# Nanobody swaps against a Hymenobacter DUF3575 protein

A tyrosine on a loop, closely followed by two cysteines, marks this site on the DUF3575 domain-containing protein of an unclassified Hymenobacter. All structures and effects on binding here are computed estimates, not measurements.

Target sequence: MKNFLLLCALAGWVRVASAQDAPRPNTQVVSVGAFGLAPNAGLQYEFRLTKHFSLGVQGARYFSSDYPGYQAALFGRYYFRPAAPAGFYAQGQLGAFWHDGQIRAEMPGYSGQSATRLKGPGFGLGLGYQLLLGQHLALNAGLGLKFYFIKNLGYCDCGYVGDWYTTGQPGSVLDGQLNIGYAF

Starting nanobody: QVQLVESGGGLVQAGGSLRLSCTASGYLSNFNRLAWYRQAPGKERELVAAIDSFGITNYADSVKGRFTISRDNTKNTVSLQMDSLKPEDTAVYYCNAIYIDGYSPVIYVFWGQGTQVTVSS

Predicted structure:
């Protein structure tokens, strides 16, 4: 009895000591790159919750001449293999946009144009692949759809805006990302 | 250069029907959103119905099930079928069009002059 409890205590101590010395698995990724199809630059932080799931935040500044501004999102990823944050994934996001625009009003007897910042909430869905190389290098590419709703256009609360300027391409709500990061 | 011309307003008995029509004249077509607004005396202008370029519709709660918006992109025309009219529907009805230029961040907003709809009890 006495020697068995001592062996169990030593085995327990060895397990604790081994866990303290073990390399930590990479659970976080900080990335820079493109977070949209139009000219932009941004940052992304991803945190692994489980072998399959991660959460994160992303933000990007858009600097195209067509619709400068910025977007931000909270995202969740499901990695199809239990190797998060590496591999093929599906992504969902909730976000917001703030883009510069112009409103030109035309009515009988009046024509005027004013600058405004278009803003509102949105959501998106996508698929992608994150490759981890050499323990720390992350390369990520993805494609998807995003839908933003203009909320501050005083005469219109239209439900959604599948507009040219929110996706970077005329007639498209297409989304994409291409970024490089550091896993730790 | 783009003008919205409304037609179809008038006087009608409660429970009756009217069909409003709006045609966009000028060089623009393929509007991103066409809509009808109304303004009753002493009240703010309110959205009645809208239809986008995908055919997705949006209605004010007070007109759901009674009013139907439709568009004909080949004629640049938007119509509002108004059934089961009530005295509360009495207002000036305005046609509204939104055009978004794919090459610039300009949102064009066009308004018509309005057409009177009067529903007598």
């Amino acid at each position: 009895m006495k020697n068995f409890l001592l062996l169990c205590a030593l085995a327990g101590w060895v397990r604790v000591a081994s866990a303290q010395d073990a390399p930590r698995p990479n659970t976080q990724v900080v990335s820079v790159g493109a977070f949209g199809l139009a000219p932009n630059a941004g940052l992304q932080y991803e945190f692994r919750l489980t072998k399959h799931f991660s959460l994160g935040v992303q933000g990007a500044r858009y600097f195209s001449s067509d619709y400068p501004g910025y977007q931000a999102a909270l995202f969740g990823r499901y990695y199809f293999r239990p190797a998060a944050p590496a591999g093929f994934y599906a992504q969902g996001q909730l976000g917001a946009f703030w883009h510069d625009g112009q409103i030109r009003a035309e009515m009988p007897g009046y024509s005027g144009q004013s600058a405004t910042r278009l803003k509102g909430p949105g959501f998106g869905l996508g698929l992608g692949y994150q490759l981890l190389l050499g323990q720390h290098l992350a390369l990520n590419a993805g494609l998807g759809l995003k839908f933003y709703f203009i909320k501050n256009l005083g005469y219109c609360d239209c439900g959604y805006v599948g507009d040219w300027y929110t996706t970077g391409q005329p007639g498209s709500v297409l989304d994409g990302q291409l970024n490089i990061g550091y896993a730790f | 250069q783009v003008q919205l011309v409304e037609s179809g307003g008038g006087l009608v008995q409660a429970g009756g029907s009217l069909r409003l029509s709006c045609t966009a004249s000028g060089y623009l077509s393929n509007f991103n959103r066409l809509a009808w607004y109304r303004q009753a005396p002493g009240k703010e202008r309110e959205l009645v119905a809208a239809i986008d370029s995908f055919g997705i519709t949006n209605y004010a709660d007070s007109v759901k099930g009674r009013f139907t918006i439709s568009r004909d992109n080949t004629k640049n025309t938007v119509s509002l079928q108004m059934d089961s009219l009530k005295p509360e529907d009495t207002a000036v009805y305005y046609c509204n069009a939104i055009y978004i230029d794919g090459y610039s961040p300009v949102i064009y907003v066009f308004w018509g002059q309005g057409t009177q709809v009067t529903v007598s009890s």

Numbering is sequential along each chain, not an antibody scheme. The tyrosine is target Tyr155, and binder Tyr37, Ile98, Val109 and Trp111 initially gather around it. The binder's CDR3 and adjoining framework, from Pro105 to Trp111, run along a target strand, making backbone hydrogen bonds with its Gln102, Arg104 and Glu106.

## Step 1: I56E + G102R + Y108F

When I56E + G102R + Y108F is applied, binding should weaken sharply. Binder Ile56 in CDR2 and Gly102 in CDR3 have no lasting contacts to lose, while Tyr108 rests on target Arg104. The variant cannot be placed reliably, so the new charges and the missing hydroxyl all remain suspects. The starting design stays.

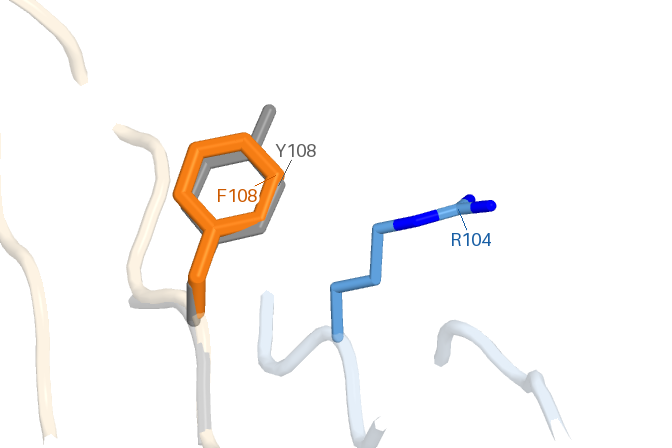
Y108F overlaid on the earlier pose beside target Arg104, with the old side chain gray, the new one orange and the target blue. Throughout, dashed lines are the polar contacts of just the one model drawn; some don't hold up in repeat predictions, and the text doesn't count them.

## Step 2: I100M + G102N

I100M + G102N in CDR3 is predicted to leave binding about as it is. Binder position 100 trades target Tyr165 for Cys158 and Val161, and the new Asn102 only grazes target Asp163, Trp164 and Tyr165. One hydrophobic contact seems to substitute for another, and neither swap is kept.

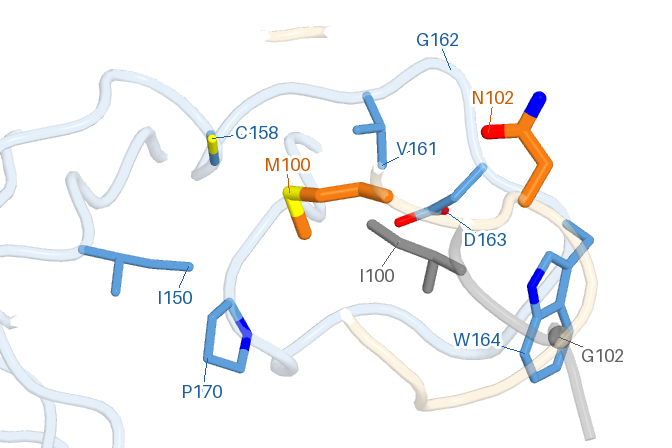
I100M + G102N among target Cys158, Val161, Asp163 and Trp164.

## Step 3: F54G + I107L

Checked computationally, F54G + I107L looks like a major downgrade and is dropped. Binder Phe54 in CDR2 has no stable partner, but Ile107 pairs its backbone with target Gln102 and Arg104 and leans on Leu118. No dependable pose emerges. Leucine favors strands less than isoleucine does, which may matter, though glycine could also loosen CDR2.

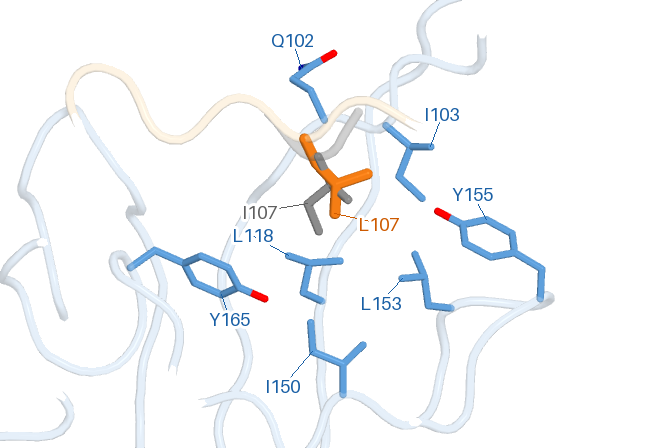
I107L overlaid on the earlier pose, with target Gln102, Ile103, Leu118 and Leu153.

## Step 4: R33Q + S53R + P105F

The binder is changed by R33Q + S53R + P105F, and predicted binding improves. In CDR1, Gln33 keeps the arginine's contact with target Cys156 but not Cys158. In CDR2, Arg53 brushes target Gly162 and Asp163, where serine had no regular contact.

Binder Pro105 lay against target Asp66 and bonded to the Gln102 backbone. Phe105 instead settles among target Tyr67, His99 and Leu118. An aromatic ring suits those neighbors and plausibly contributes, although no swap is tested alone. All three carry forward.

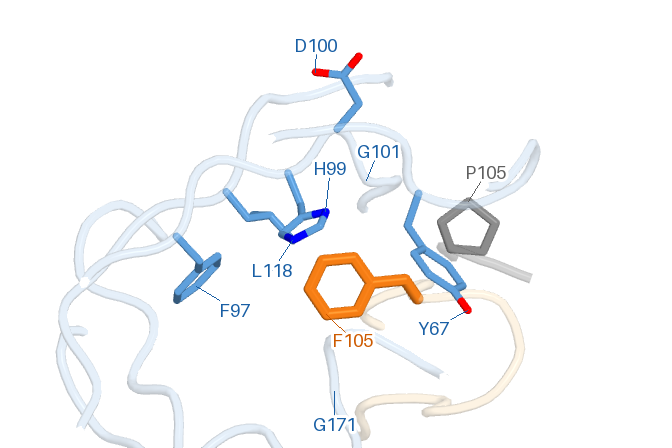
P105F with target Tyr67, Phe97, His99 and Leu118.

## Step 5: Q33L + Y103L + Y108R

For Q33L + Y103L + Y108R, the prediction is much weaker binding than the best design so far, which stands. Beforehand, binder Gln33 meets target Cys156, Tyr103 in CDR3 skims the surface, and Tyr108 lies on target Arg104. The new arrangement is uncertain. Setting arginine against arginine could cause repulsion, and leucine at 33 removes a polar group.

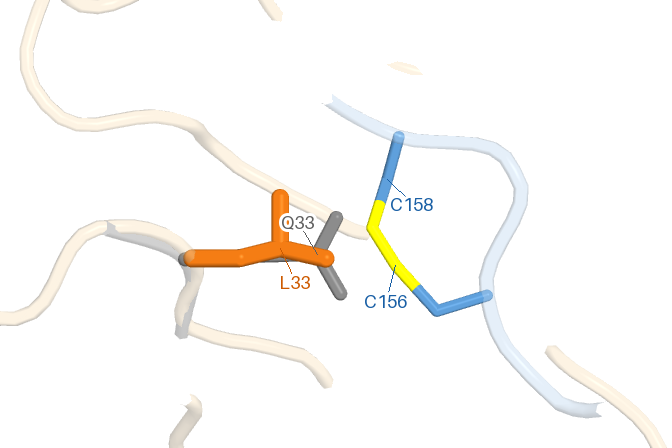
Q33L overlaid on the earlier pose near target Cys156 and Cys158.

## Step 6: Q33E + V109I

With Q33E + V109I applied, binding should weaken, so the pair is set aside. Binder Glu33 still touches target Cys156. Binder Ile109 retains the backbone bonds to target Arg104 and Glu106, while its side chain shifts from Tyr155 to Ile103. That shift may cost something, as may a negative charge near target Asp157, but the contacts do not decide it.

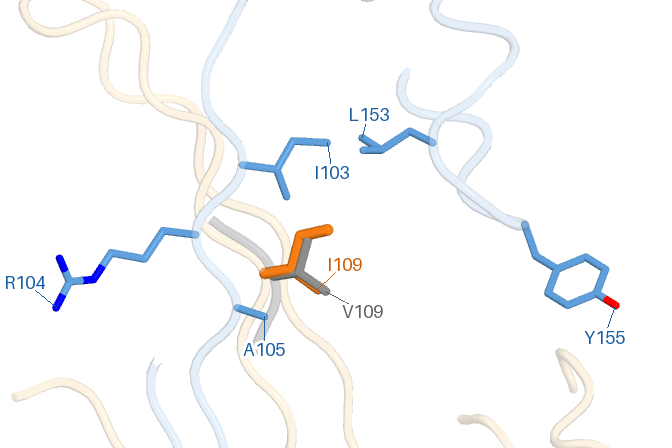
V109I with target Ile103, Arg104 and Tyr155.

## Step 7: Y103W + I107Q

Y103W + I107Q is expected to weaken binding greatly and is not kept. Binder Ile107 sits among target Ile103, Leu118 and Leu153, a hydrophobic patch that would offer a glutamine amide little compensation for lost water. Without a trustworthy pose this remains an inference, and enlarging the lightly engaged binder Tyr103 may also hurt.

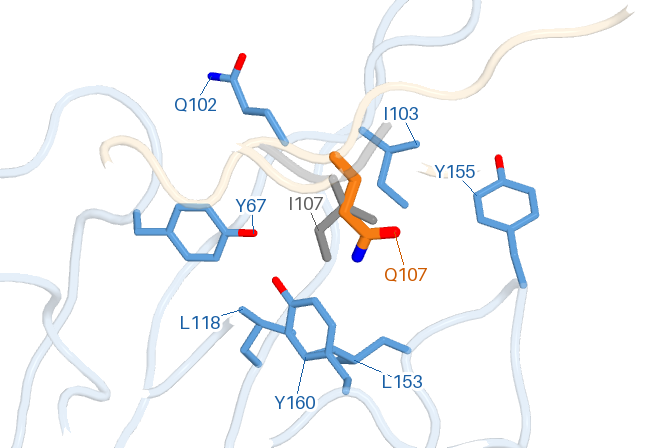
I107Q with target Gln102, Ile103, Leu118 and Leu153.

## Step 8: I98M + G102V + Y103F

As modelled, I98M + G102V + Y103F looks like a severe downgrade, with no settled placement, and is discarded. In the unedited CDR3, Ile98 contacts target Cys156, while Gly102 and Tyr103 only skirt the region around target Gln169. Methionine may fit the cysteine loop less well, or valine may restrict a turn that glycine allows.

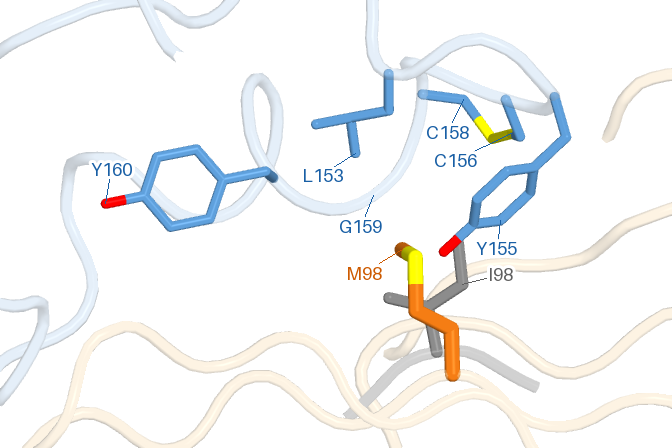
I98M beside target Tyr155, Cys156 and Cys158.

## Step 9: R53I + I98L + I100W

The binder takes R53I + I98L + I100W, and a large predicted impairment follows. The swaps alter binder Ile98, on target Cys156, and two glancing contacts: Arg53 near target Asp163, and Ile100 near target Ile150 and Val161. Tryptophan may be too bulky here, but there is no reliable pose to confirm it. The best design so far stays.

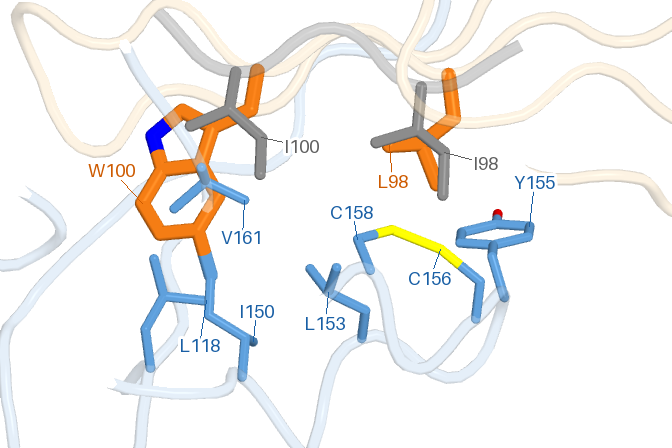
I98L + I100W among target Ile150, Cys156, Cys158 and Val161.

## Step 10: S104D + I107L + V109G

For S104D + I107L + V109G, the computed call is far weaker binding, with the pose unresolved. Glycine removes the binder side chain that meets target Tyr155 and probably loosens the paired strand, where Ile107 also changes. Binder Ser104 lies just within reach of target Asp66, so aspartate could add repulsion. Nothing carries forward.

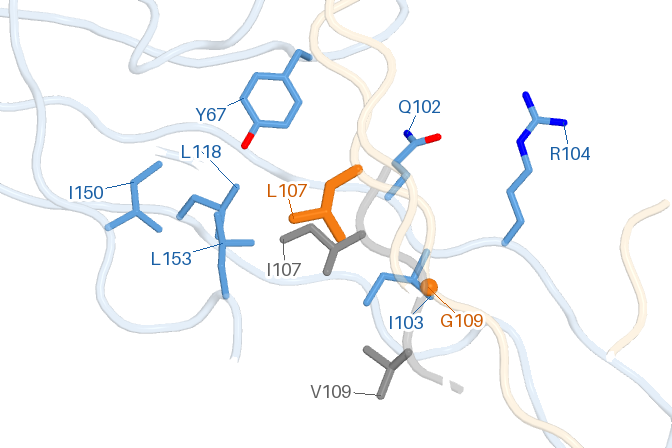
I107L + V109G with target Gln102, Ile103, Arg104 and Leu118.

## Step 11: I98V + F105Q + I107T

When I98V + F105Q + I107T is applied, binding should fall steeply, and the set is rejected. Binder Phe105 and Ile107 both cover target Leu118, and both become polar, while valine shortens the side chain facing target Cys156. Lost hydrophobic packing is a likely explanation, though the new contacts cannot be read with confidence.

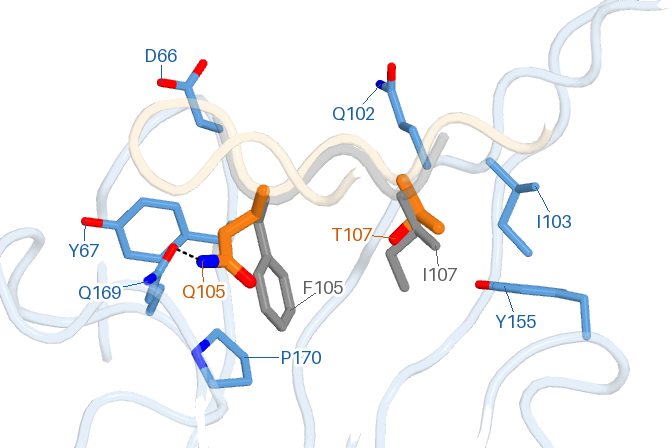
F105Q + I107T with target Tyr67, Gln102 and Ile103.

## Step 12: Q33E + S104G + V109A

Q33E + S104G + V109A greatly weakens predicted binding and yields no convincing pose, so it too is dropped. Alanine offers target Tyr155 less surface than valine, and glycine may slacken CDR3 near target Asp66. Binder Glu33, facing target Cys156, now features in a second losing set, which is suggestive but does not isolate it.

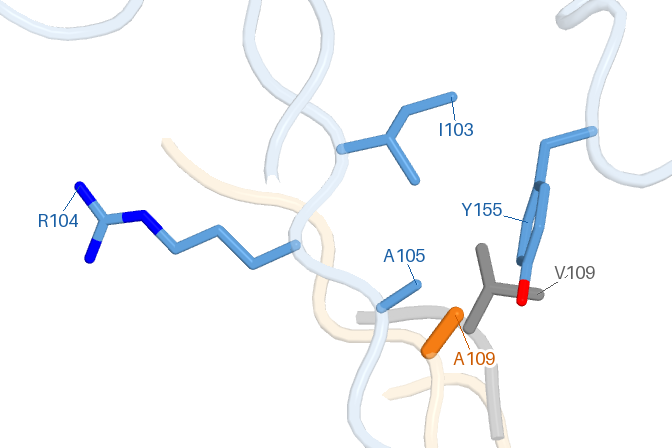
V109A with target Ile103, Ala105 and Tyr155.

## Step 13: D52N + Y103P

Checked by computation, D52N + Y103P looks like an upgrade. Binder Asp52 in CDR2 has no persistent contact at this stage, whereas Asn52 hydrogen-bonds to the backbone of target Asp157. The amide supplies a donor and removes a negative charge near an acidic residue.

Binder Pro103 rests on target Thr166, replacing the tyrosine's faint contacts, and may stiffen the CDR3 turn. Either swap could explain the gain, and both are kept.

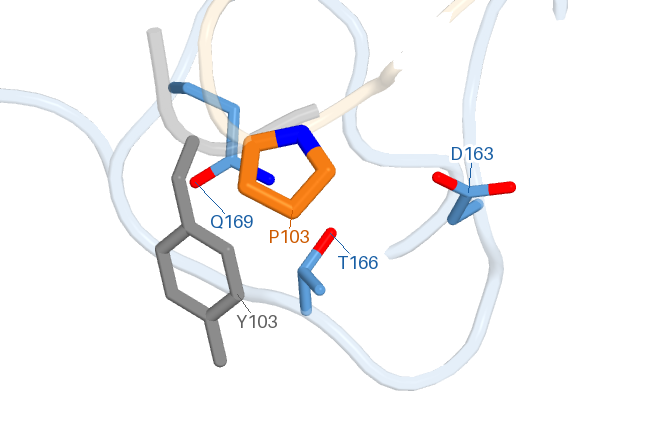
Y103P with target Asp163, Thr166 and Gln169.

## Step 14: Q33N + I100L + G102S

The binder is changed by Q33N + I100L + G102S, and expected binding declines. Binder Gln33 by now hydrogen-bonds to the backbone of target Tyr155 and Asp157. Asparagine, apparently too short, keeps only the Cys156 contact.

Binder Leu100 holds target Val161 but exchanges Cys158 for Ile150. Binder Ser102 gains packing on target Gly162 and a bond to the Asp163 backbone, while Pro103 leaves target Thr166. The losses seem to outweigh the gains, and the set is dropped.

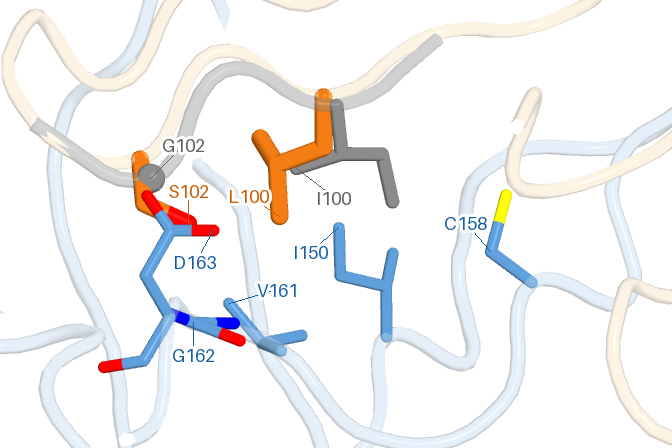
I100L + G102S with target Ile150, Val161, Gly162 and Asp163.

## Step 15: S104R + V109I + F110V

For S104R + V109I + F110V, the prediction is much stronger binding than the best design so far, and all three are adopted. Binder position 104 has no steady partner before or after. Binder Ile109 keeps its backbone pairing and adds packing on target Ile103, while Val110 lies on target Glu106 as phenylalanine did.

Elsewhere, the backbone of binder Val2 bonds to target Glu106, and binder Gln33 and Leu47 close on target Tyr155. Gln33 gives up target Cys156, and binder Phe54 leaves target Tyr160. The smaller residue at 110 may let the binder reseat. V109I also appears in the losing step 6, so its value may depend on its company.

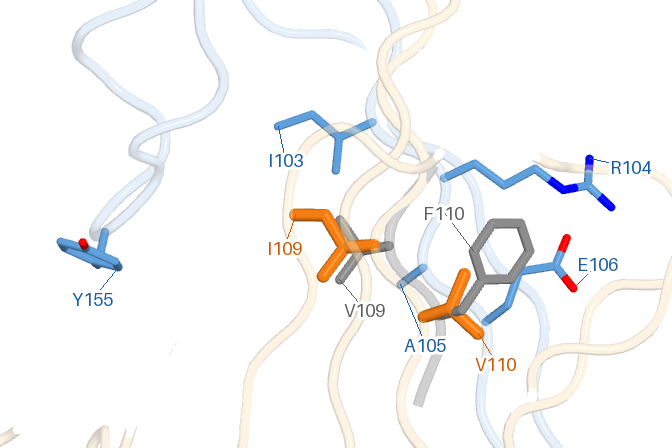
V109I + F110V with target Ile103, Arg104, Glu106 and Tyr155.

## Step 16: R53S + V110F

With R53S + V110F applied, binding should weaken sharply, so neither reversion is kept. Binder Ser53 loses the arginine's hydrogen bond to the backbone of target Tyr160. Binder Phe110 still meets target Glu106, but the bonds from binder Val2 to Glu106 and from binder Asn32 to target Cys158 disappear.

Binder Gln33 slips from target Tyr155 back to Cys156. New packing by binder Ile98 on target Tyr155 and Pro103 on target Gln169 apparently fails to compensate. This fits a role for both Arg53 and Val110 without separating them.

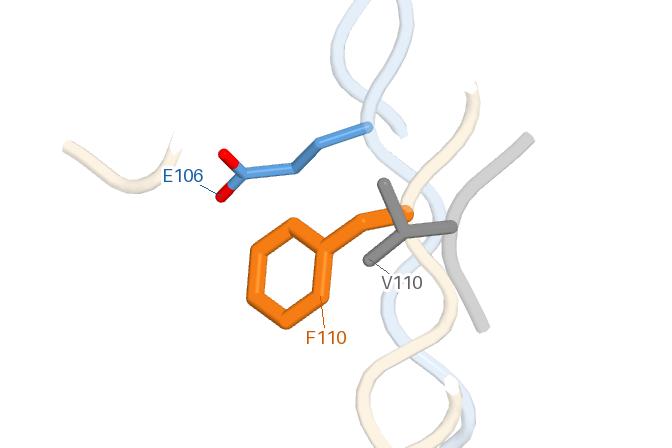
V110F beside target Glu106.

## The resulting design

The best design overall comes from step 15 and is predicted to bind far better than the start. It carries R33Q + D52N + S53R + Y103P + S104R + P105F + V109I + F110V.

Final sequence: QVQLVESGGGLVQAGGSLRLSCTASGYLSNFNQLAWYRQAPGKERELVAAINRFGITNYADSVKGRFTISRDNTKNTVSLQMDSLKPEDTAVYYCNAIYIDGPRFVIYIVWGQGTQVTVSS

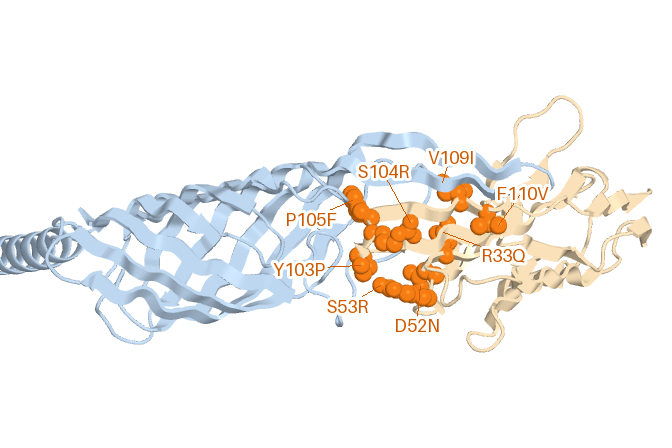
The final complex, with the target pale blue, the binder pale orange and side chains that differ from the start as orange spheres.

## What this target wants

The predictions favor a binder strand whose positions 105, 107, 109 and 111 pair with the backbone of target Gln102, Arg104 and Glu106. Along it, they favor an aromatic ring at 105 against target Tyr67, His99 and Leu118, isoleucine at 107 in the neighboring hydrophobic patch, and beta-branched hydrophobic residues at 109 and 110. Binder Tyr108 and Trp111 remain in place.

On the target loop from Tyr155 to Tyr160, they favor side chains that can donate hydrogen bonds to backbone: binder Asn32, Gln33, Asn52 and Arg53. Binder Leu47, Ala50 and Asn58 surround the tyrosine, Ile98 and Ile100 cover the cysteines, and Pro103 meets target Asp163 and Thr166.

Because the swaps come in groups, cautions about single positions are inferences. The predictions disfavor sets that replace binder Ile107, even with leucine, make 105 polar, shrink 109, put an acidic or shorter side chain at 33, or remove Arg53.